# Substitutions in a minibinder against a Swt1-like HEPN domain

The target is a bacterial Swt1-like HEPN domain-containing protein.

Target sequence: MAALYVAFFCLENAVRDLISERLLERKGINWWDECVSPKIKRDVESLKVKEEKNKYHAQRSPALIGYTMFGNLAQIIINNWQEFSDLFPDQAWITSRFNDLEMSRNIIMHTGILPDIEIERIESIVRDWIRQVG

Starting binder: SFPEELLEELKKNISSPRVVLIIAEILIYEGASKETLEFLLSAIEEVIEKNKDNPRIVRQAEKLKKIVEEQLKSQ

A model of the two together, with the target as the first chain:
Amino acid sequence: MAALYVAFFCLENAVRDLISERLLERKGINWWDECVSPKIKRDVESLKVKEEKNKYHAQRSPALIGYTMFGNLAQIIINNWQEFSDLFPDQAWITSRFNDLEMSRNIIMHTGILPDIEIERIESIVRDWIRQVG
Amino acid sequence: SFPEELLEELKKNISSPRVVLIIAEILIYEGASKETLEFLLSAIEEVIEKNKDNPRIVRQAEKLKKIVEEQLKSQ
Repeated sequence: MAALYVAFFCLENAVRDLISERLLERKGINWWDECVSPKIKRDVESLKVKEEKNKYHAQRSPALIGYTMFGNLAQIIINNWQEFSDLFPDQAWITSRFNDLEMSRNIIMHTGILPDIEIERIESIVRDWIRQVG
Repeated sequence: SFPEELLEELKKNISSPRVVLIIAEILIYEGASKETLEFLLSAIEEVIEKNKDNPRIVRQAEKLKKIVEEQLKSQ
């Protein structure tokens, strides 16, 4: 349980890092404002406010992308596909995997338990990521 | 096991900071042996040395380095 939750969280952060690195490099310091849809910005701002009210002081102050989930991350990549198309074979590679991860997150949040099939799915996607970006 | 598989993948991709940092983070939080932590520390230090011109990579690597050093102290 804890190990697989860790791998999920680590993968999520790795995707955020890739997006930030690539868009900063290619679009500049204002990439968040220029490349991220208004809906995602609203969702992130809403979550940031909610988490600041409900969390004891966070150890780190994440950038706005730190409040995104896999569904948001997929949309950012796809809406800026030119900047990522060298790394991935097609948009479906991103959407199918990130949708699966979002479903796994919902299962954990609802039940507190991660079935073996979901464990295997997360591990498979971690392998795919490493192979694709390495 | 998955952790052993990841360690092997890290070794195959030692020159990719993205691969090194994601695998190191997973192995650190899953609870790595002293031997694995010592290997991860050297790999992370190499990422820092080879990527000095990328402050994001260095900051990520330094965070993990601190965690590895603290875990090595407690063993």

Every structure described here, and every gain, loss or lack of change, is computed rather than measured.

## Glu25Asp

Glu25, in the binder's second helix, rests against target Cys10. Shortening it to aspartate gives a far poorer predicted binder than the starting design, which remains the reference. The mutant cannot be placed reliably on the target, a loss that this contact alone does not explain.

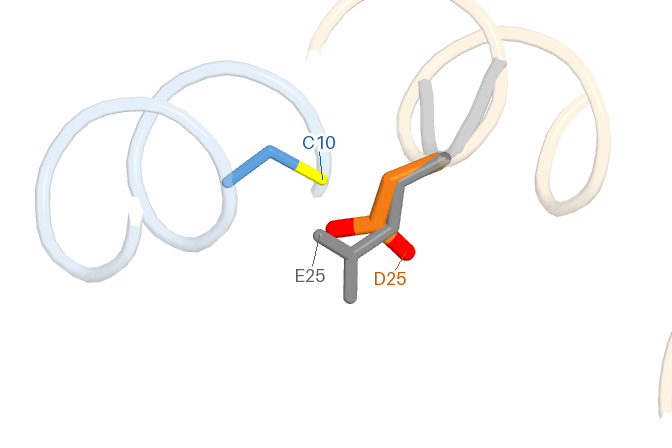
Glu25Asp beside target Cys10, with the old side chain in gray, the new one in orange and the target in blue. Dashes in these pictures mark polar contacts in a single prediction; only those that persist from model to model count as bonds in the text.

## Asn13Met

Methionine replaces Asn13, a first-helix residue that grazes target Gly134. Predicted affinity falls steeply, and no dependable binding mode emerges. So faint an original contact offers little explanation.

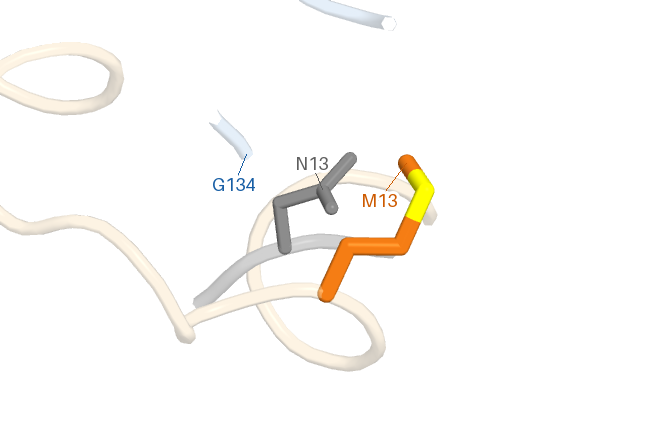
Asn13Met near target Gly134.

## Ile22Leu

Ile22, in the second helix, lies against target Cys10, Leu11 and Ala14. With leucine here, the modelled interface improves, and this mutant becomes the reference. Leu22 keeps Cys10 and Leu11 but gives up Ala14. Moving the side chain's branch away from the backbone may suit this nonpolar patch better, and leucine also generally favors helices.

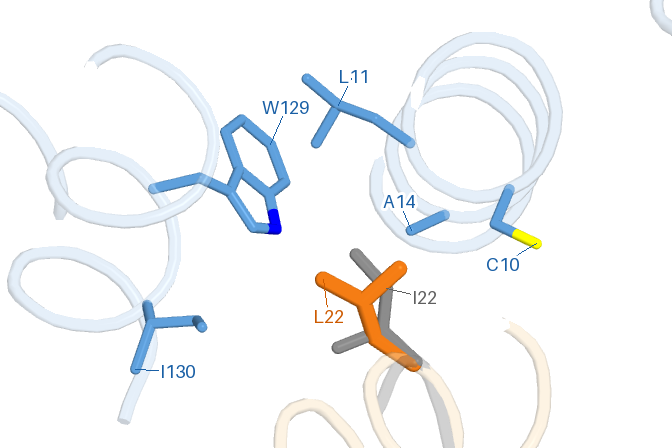
Ile22Leu among target Cys10, Leu11, Ala14, Trp129 and Ile130.

## Phe2Tyr, Glu9Arg and Ser16Thr

In the first helix, Phe2 covers target Glu123, Val126 and Arg127, and Glu9 brushes Ile130; the binder's loop residue Ser16 meets target Gly134. Changed to tyrosine, arginine and threonine, they leave the mutant far behind in the prediction. Arg9 now contacts Ile130 and Thr16 adds a backbone hydrogen bond to Gly134, but Tyr2 loses Arg127, and binder Arg18 leaves target Leu18. The lost packing may outweigh the gains.

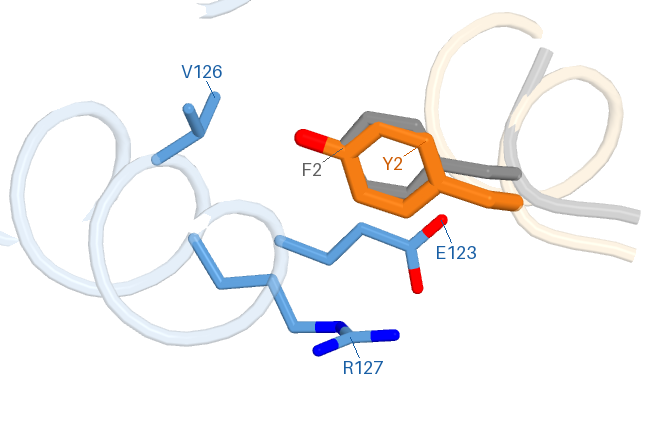
Phe2Tyr with target Glu123, Val126 and Arg127.

## Arg18Lys, Tyr29Leu and Arg56Leu

In the second helix, Arg18 contacts target Leu18 and Val133, hydrogen-bonding to the latter's backbone, while Tyr29 touches target Val6. Fourth-helix Arg56 skims target Asp17, Ser20, Glu21 and Leu24. Introducing lysine and two leucines, respectively, is predicted to impair binding. Lys18 forms a salt bridge with Glu21 but loses Val133, Leu29 adds target Phe9, and Leu56 settles against Glu21. Binder Leu22 also slips off target Leu11, so peripheral gains may come at the expense of central packing.

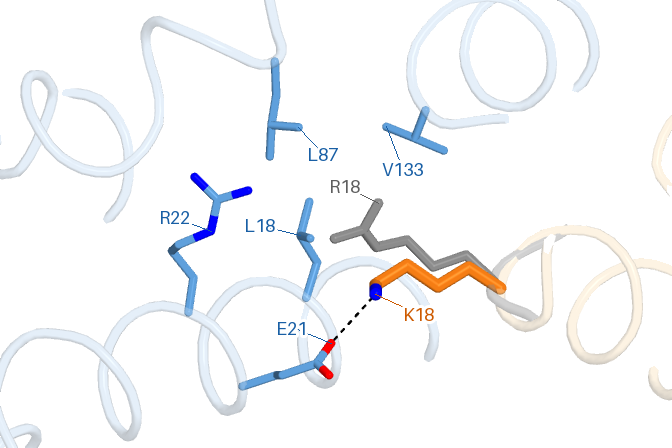
Arg18Lys with target Leu18, Glu21, Arg22, Leu87 and Val133.

## Glu9Thr

Threonine takes the place of Glu9, which only just reaches target Ile130. Predicted affinity is essentially unchanged, and the reference keeps glutamate. Thr9 makes an equally faint contact, suggesting that neither side chain contributes much.

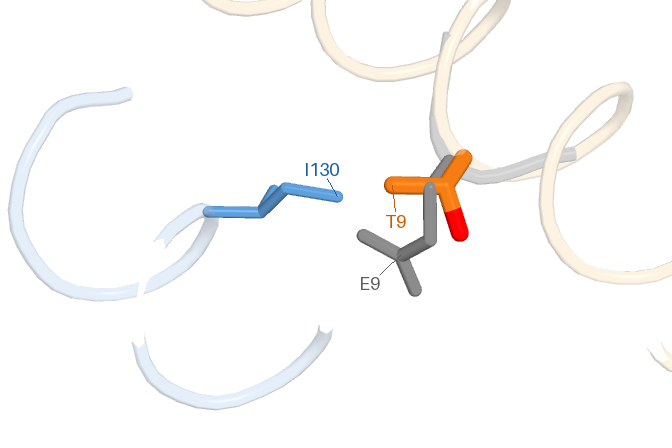
Glu9Thr near target Ile130.

## Phe2Ser, Arg18Glu and Ile23Met

Serine replaces Phe2 over target Glu123, Val126 and Arg127; glutamate replaces Arg18 beside target Leu18, Arg22 and Val133; and methionine replaces second-helix Ile23 on target Ile130. The modelled interface deteriorates severely, leaving no trustworthy arrangement. Glutamate might relieve repulsion from Arg22, but lost packing probably dominates. The individual effects cannot be separated.

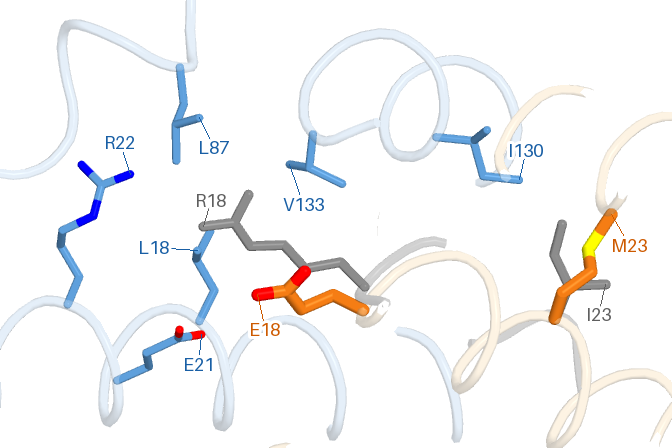
Arg18Glu and Ile23Met with target Leu18, Glu21, Arg22, Ile130 and Val133.

## Phe2His, Glu5Trp and Arg18Phe

Phe2 and its helical neighbor Glu5 both contact target Arg127, Glu5 through a salt bridge, while Arg18 spans target Leu18 and Val133. With histidine, tryptophan and phenylalanine in their places, the mutant is a much poorer predicted binder. Its position on the target is uncertain. Losing the salt bridge and Arg18's hydrogen bond may contribute, as may the more polar ring at position 2.

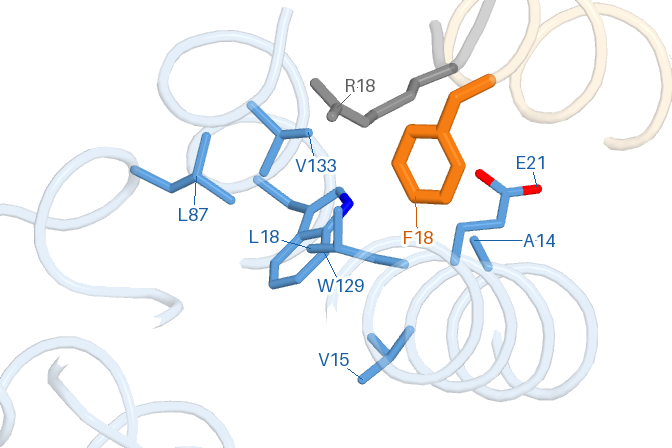
Arg18Phe amid target Ala14, Leu18, Glu21, Trp129 and Val133.

## Phe2Asp, Glu9Met and Gln60Asn

Aspartate removes Phe2's ring from target Glu123, Val126 and Arg127. Methionine and asparagine replace Glu9 and fourth-helix Gln60, which lightly touch target Ile130 and Asp17, respectively. Predicted affinity falls sharply, and no convincing complex forms. A plausible cause is that Asp2 sacrifices nonpolar surface while bringing negative charge toward Glu123.

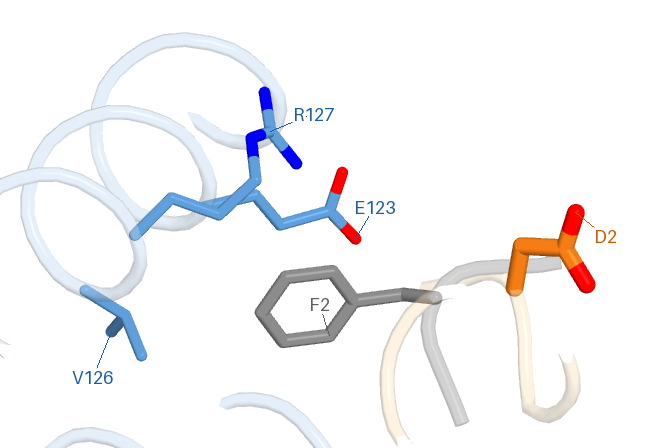
Phe2Asp with target Glu123, Val126 and Arg127.

## Glu25Asp in the Leu22 background

Glu25, still against target Cys10, is again shortened to aspartate. The mutant comes out about level in the prediction and is not retained. Asp25 preserves the contact. Since the same substitution is very costly alongside Ile22, leucine may make the modelled interface more tolerant.

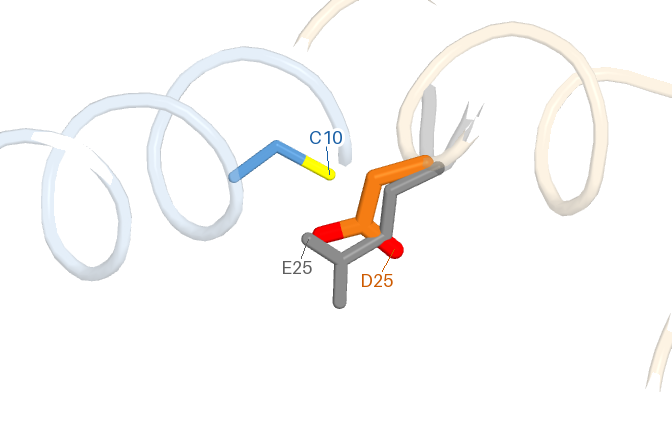
Glu25Asp next to target Cys10.

## Ile26Asp

Second-helix Ile26, which sits on target Ala7 and Cys10, becomes aspartate. This substitution alone is predicted to impair binding severely. The binder finds no well-defined position, probably because burying a carboxylate against these nonpolar residues strips its water without supplying a charged partner.

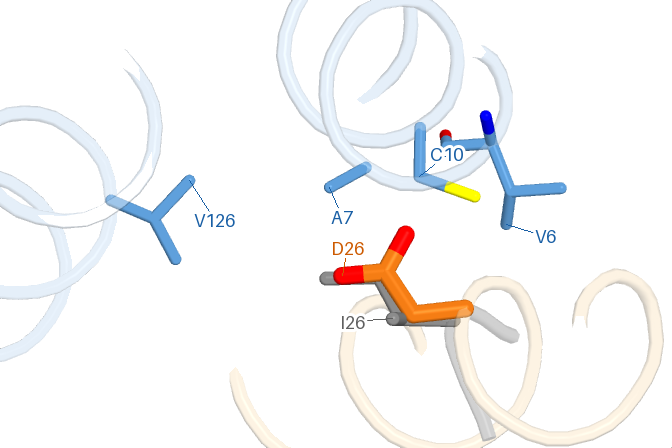
Ile26Asp with target Val6, Ala7, Cys10 and Val126.

## Glu25Asp, Glu30Ala and Glu46Asn

Aspartate returns opposite target Cys10. Alanine replaces second-helix Glu30, which contacts target Ala3 and Val6, and asparagine replaces third-helix Glu46, which has no persistent target partner. The combination comes out far behind in the prediction. Asp25 keeps Cys10, Ala30 retains only Ala3, and Asn46 remains unengaged. These modest changes leave the size of the loss unexplained.

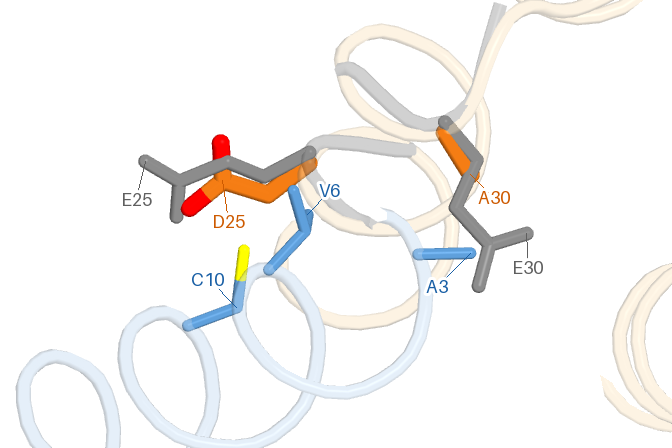
Glu30Ala and Glu25Asp with target Ala3, Val6 and Cys10.

## Glu9Ala, Leu22Ala and Gln60Val

Leu22, seated on target Cys10 and Leu11, is cut back to alanine. Glu9 and Gln60, at the fringes of target Ile130 and Asp17, become alanine and valine. The result is a far poorer predicted binder with no reliable orientation. A gap left by the leucine is the likeliest cause, although that substitution is not tested alone.

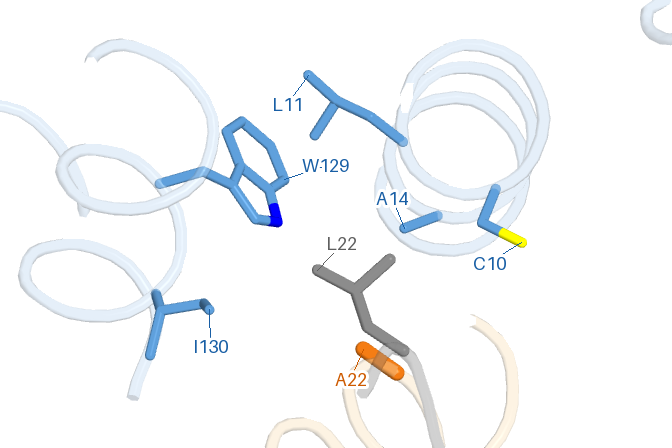
Leu22Ala among target Cys10, Leu11, Ala14, Trp129 and Ile130.

## Glu25Asp, Glu30Ala and Arg56Ile

The substitutions at Glu25 and Glu30, facing target Cys10, Ala3 and Val6, now accompany isoleucine in place of Arg56, which skims target Asp17, Ser20, Glu21 and Leu24. Predicted affinity rises, and all three pass into the reference.

Ile56 nestles against Asp17, Ser20 and Glu21, and binder Arg18 gains a salt bridge to Glu21. Asp25 holds Cys10, while Ala30 merely grazes Val6. A compact side chain may fit this helical surface better than flexible arginine and leave Glu21 available to Arg18. Ile56 cannot take sole credit, however, because the earlier Asp25 and Ala30 mutant also carries Glu46Asn.

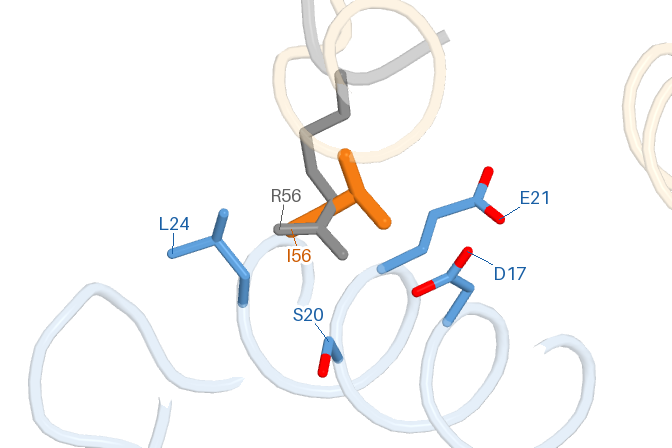
Arg56Ile with target Asp17, Ser20, Glu21 and Leu24.

## Glu9Met, Ser16Ala and Ile56Met

Methionines replace Glu9, at the edge of target Ile130, and Ile56, on target Asp17, Ser20 and Glu21; alanine replaces Ser16 beside target Gly134. The modelled interface deteriorates greatly. Met9 engages Ile130 and Ala16 keeps Gly134, but Met56 holds only Glu21. Binder Ala30 gains target Ala3, while Arg18 moves away from target Arg22 and Val133. Reduced packing at binder positions 18 and 56 may be responsible.

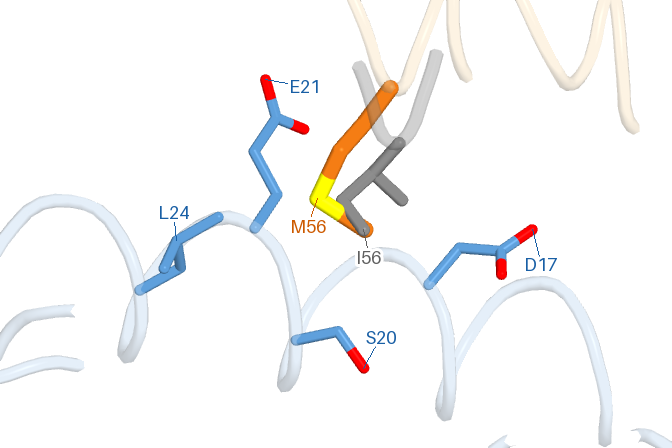
Ile56Met with target Asp17, Ser20, Glu21 and Leu24.

## Arg18Trp, Val19Ala and Ile56Gly

Arg18 contacts target Leu18, Glu21 and Val133, neighboring Val19 covers target Ile130 and Val133, and Ile56 lies along target Asp17, Ser20 and Glu21. With tryptophan, alanine and glycine substituted, predicted affinity falls. Trp18 adds Asp17 but cannot form the salt bridge, Ala19 loses Val133, and Gly56 scarcely reaches Glu21.

Elsewhere, binder Leu22, Arg59 and Gln60 pick up target Trp129, Glu21 and Asp17, respectively, while binder Asn54 loses its hydrogen bond to Glu21. The new contacts apparently fail to compensate for those lost.

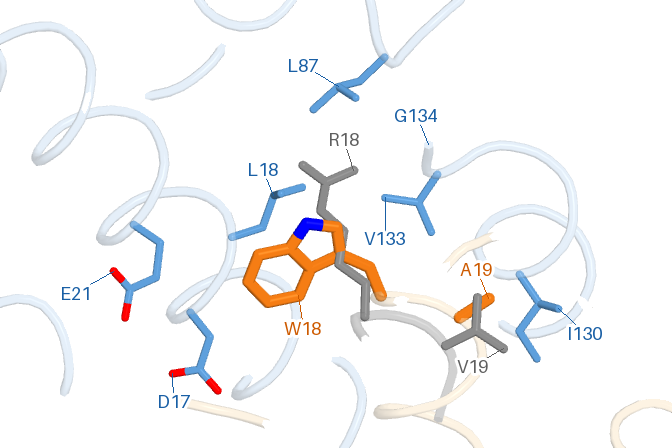
Arg18Trp and Val19Ala with target Asp17, Leu18, Glu21, Ile130 and Val133.

## The resulting design

The best design carries Ile22Leu, Glu25Asp, Glu30Ala and Arg56Ile. It is a far better predicted binder than the starting design, and its interface is modelled with confidence.

Final binder: SFPEELLEELKKNISSPRVVLLIADILIYAGASKETLEFLLSAIEEVIEKNKDNPIIVRQAEKLKKIVEEQLKSQ

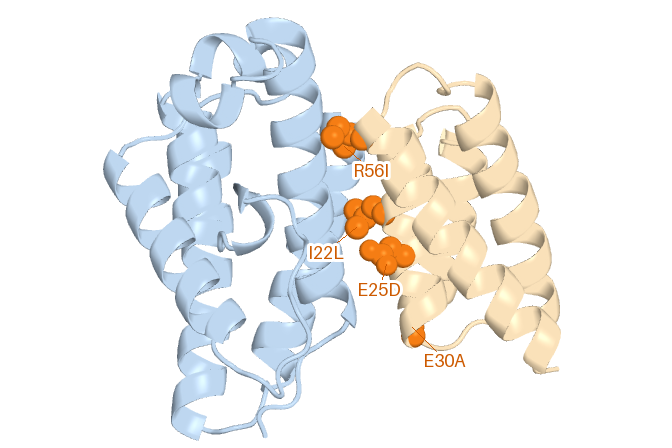
The final complex, with the target in pale blue, the binder in pale orange and the substituted side chains as orange spheres.

## What the predictions favor

The predictions favor a nonpolar face on the binder's second helix. Leu22 and Ile26 cover target Ala7, Cys10, Leu11 and Ala14, Val19 and Ile23 meet target Ile130, and Tyr29 lies on target Val6. Single substitutions support leucine over isoleucine at position 22 and argue against aspartate at 26.

Evidence for the flanks comes from combined substitutions and is less certain. On one side, it favors a nonpolar ring at binder position 2 and glutamate at 5, both against target Arg127. On the other, it favors arginine at 18, which combines packing with a salt bridge, and isoleucine at 56; together with binder Asn54, these surround target Glu21.

Binder position 9 accepts threonine, and position 25 accepts aspartate once Leu22 is present. The changes to avoid are those that shrink or charge the nonpolar anchors, or that trade established packing for extra contacts at the rim.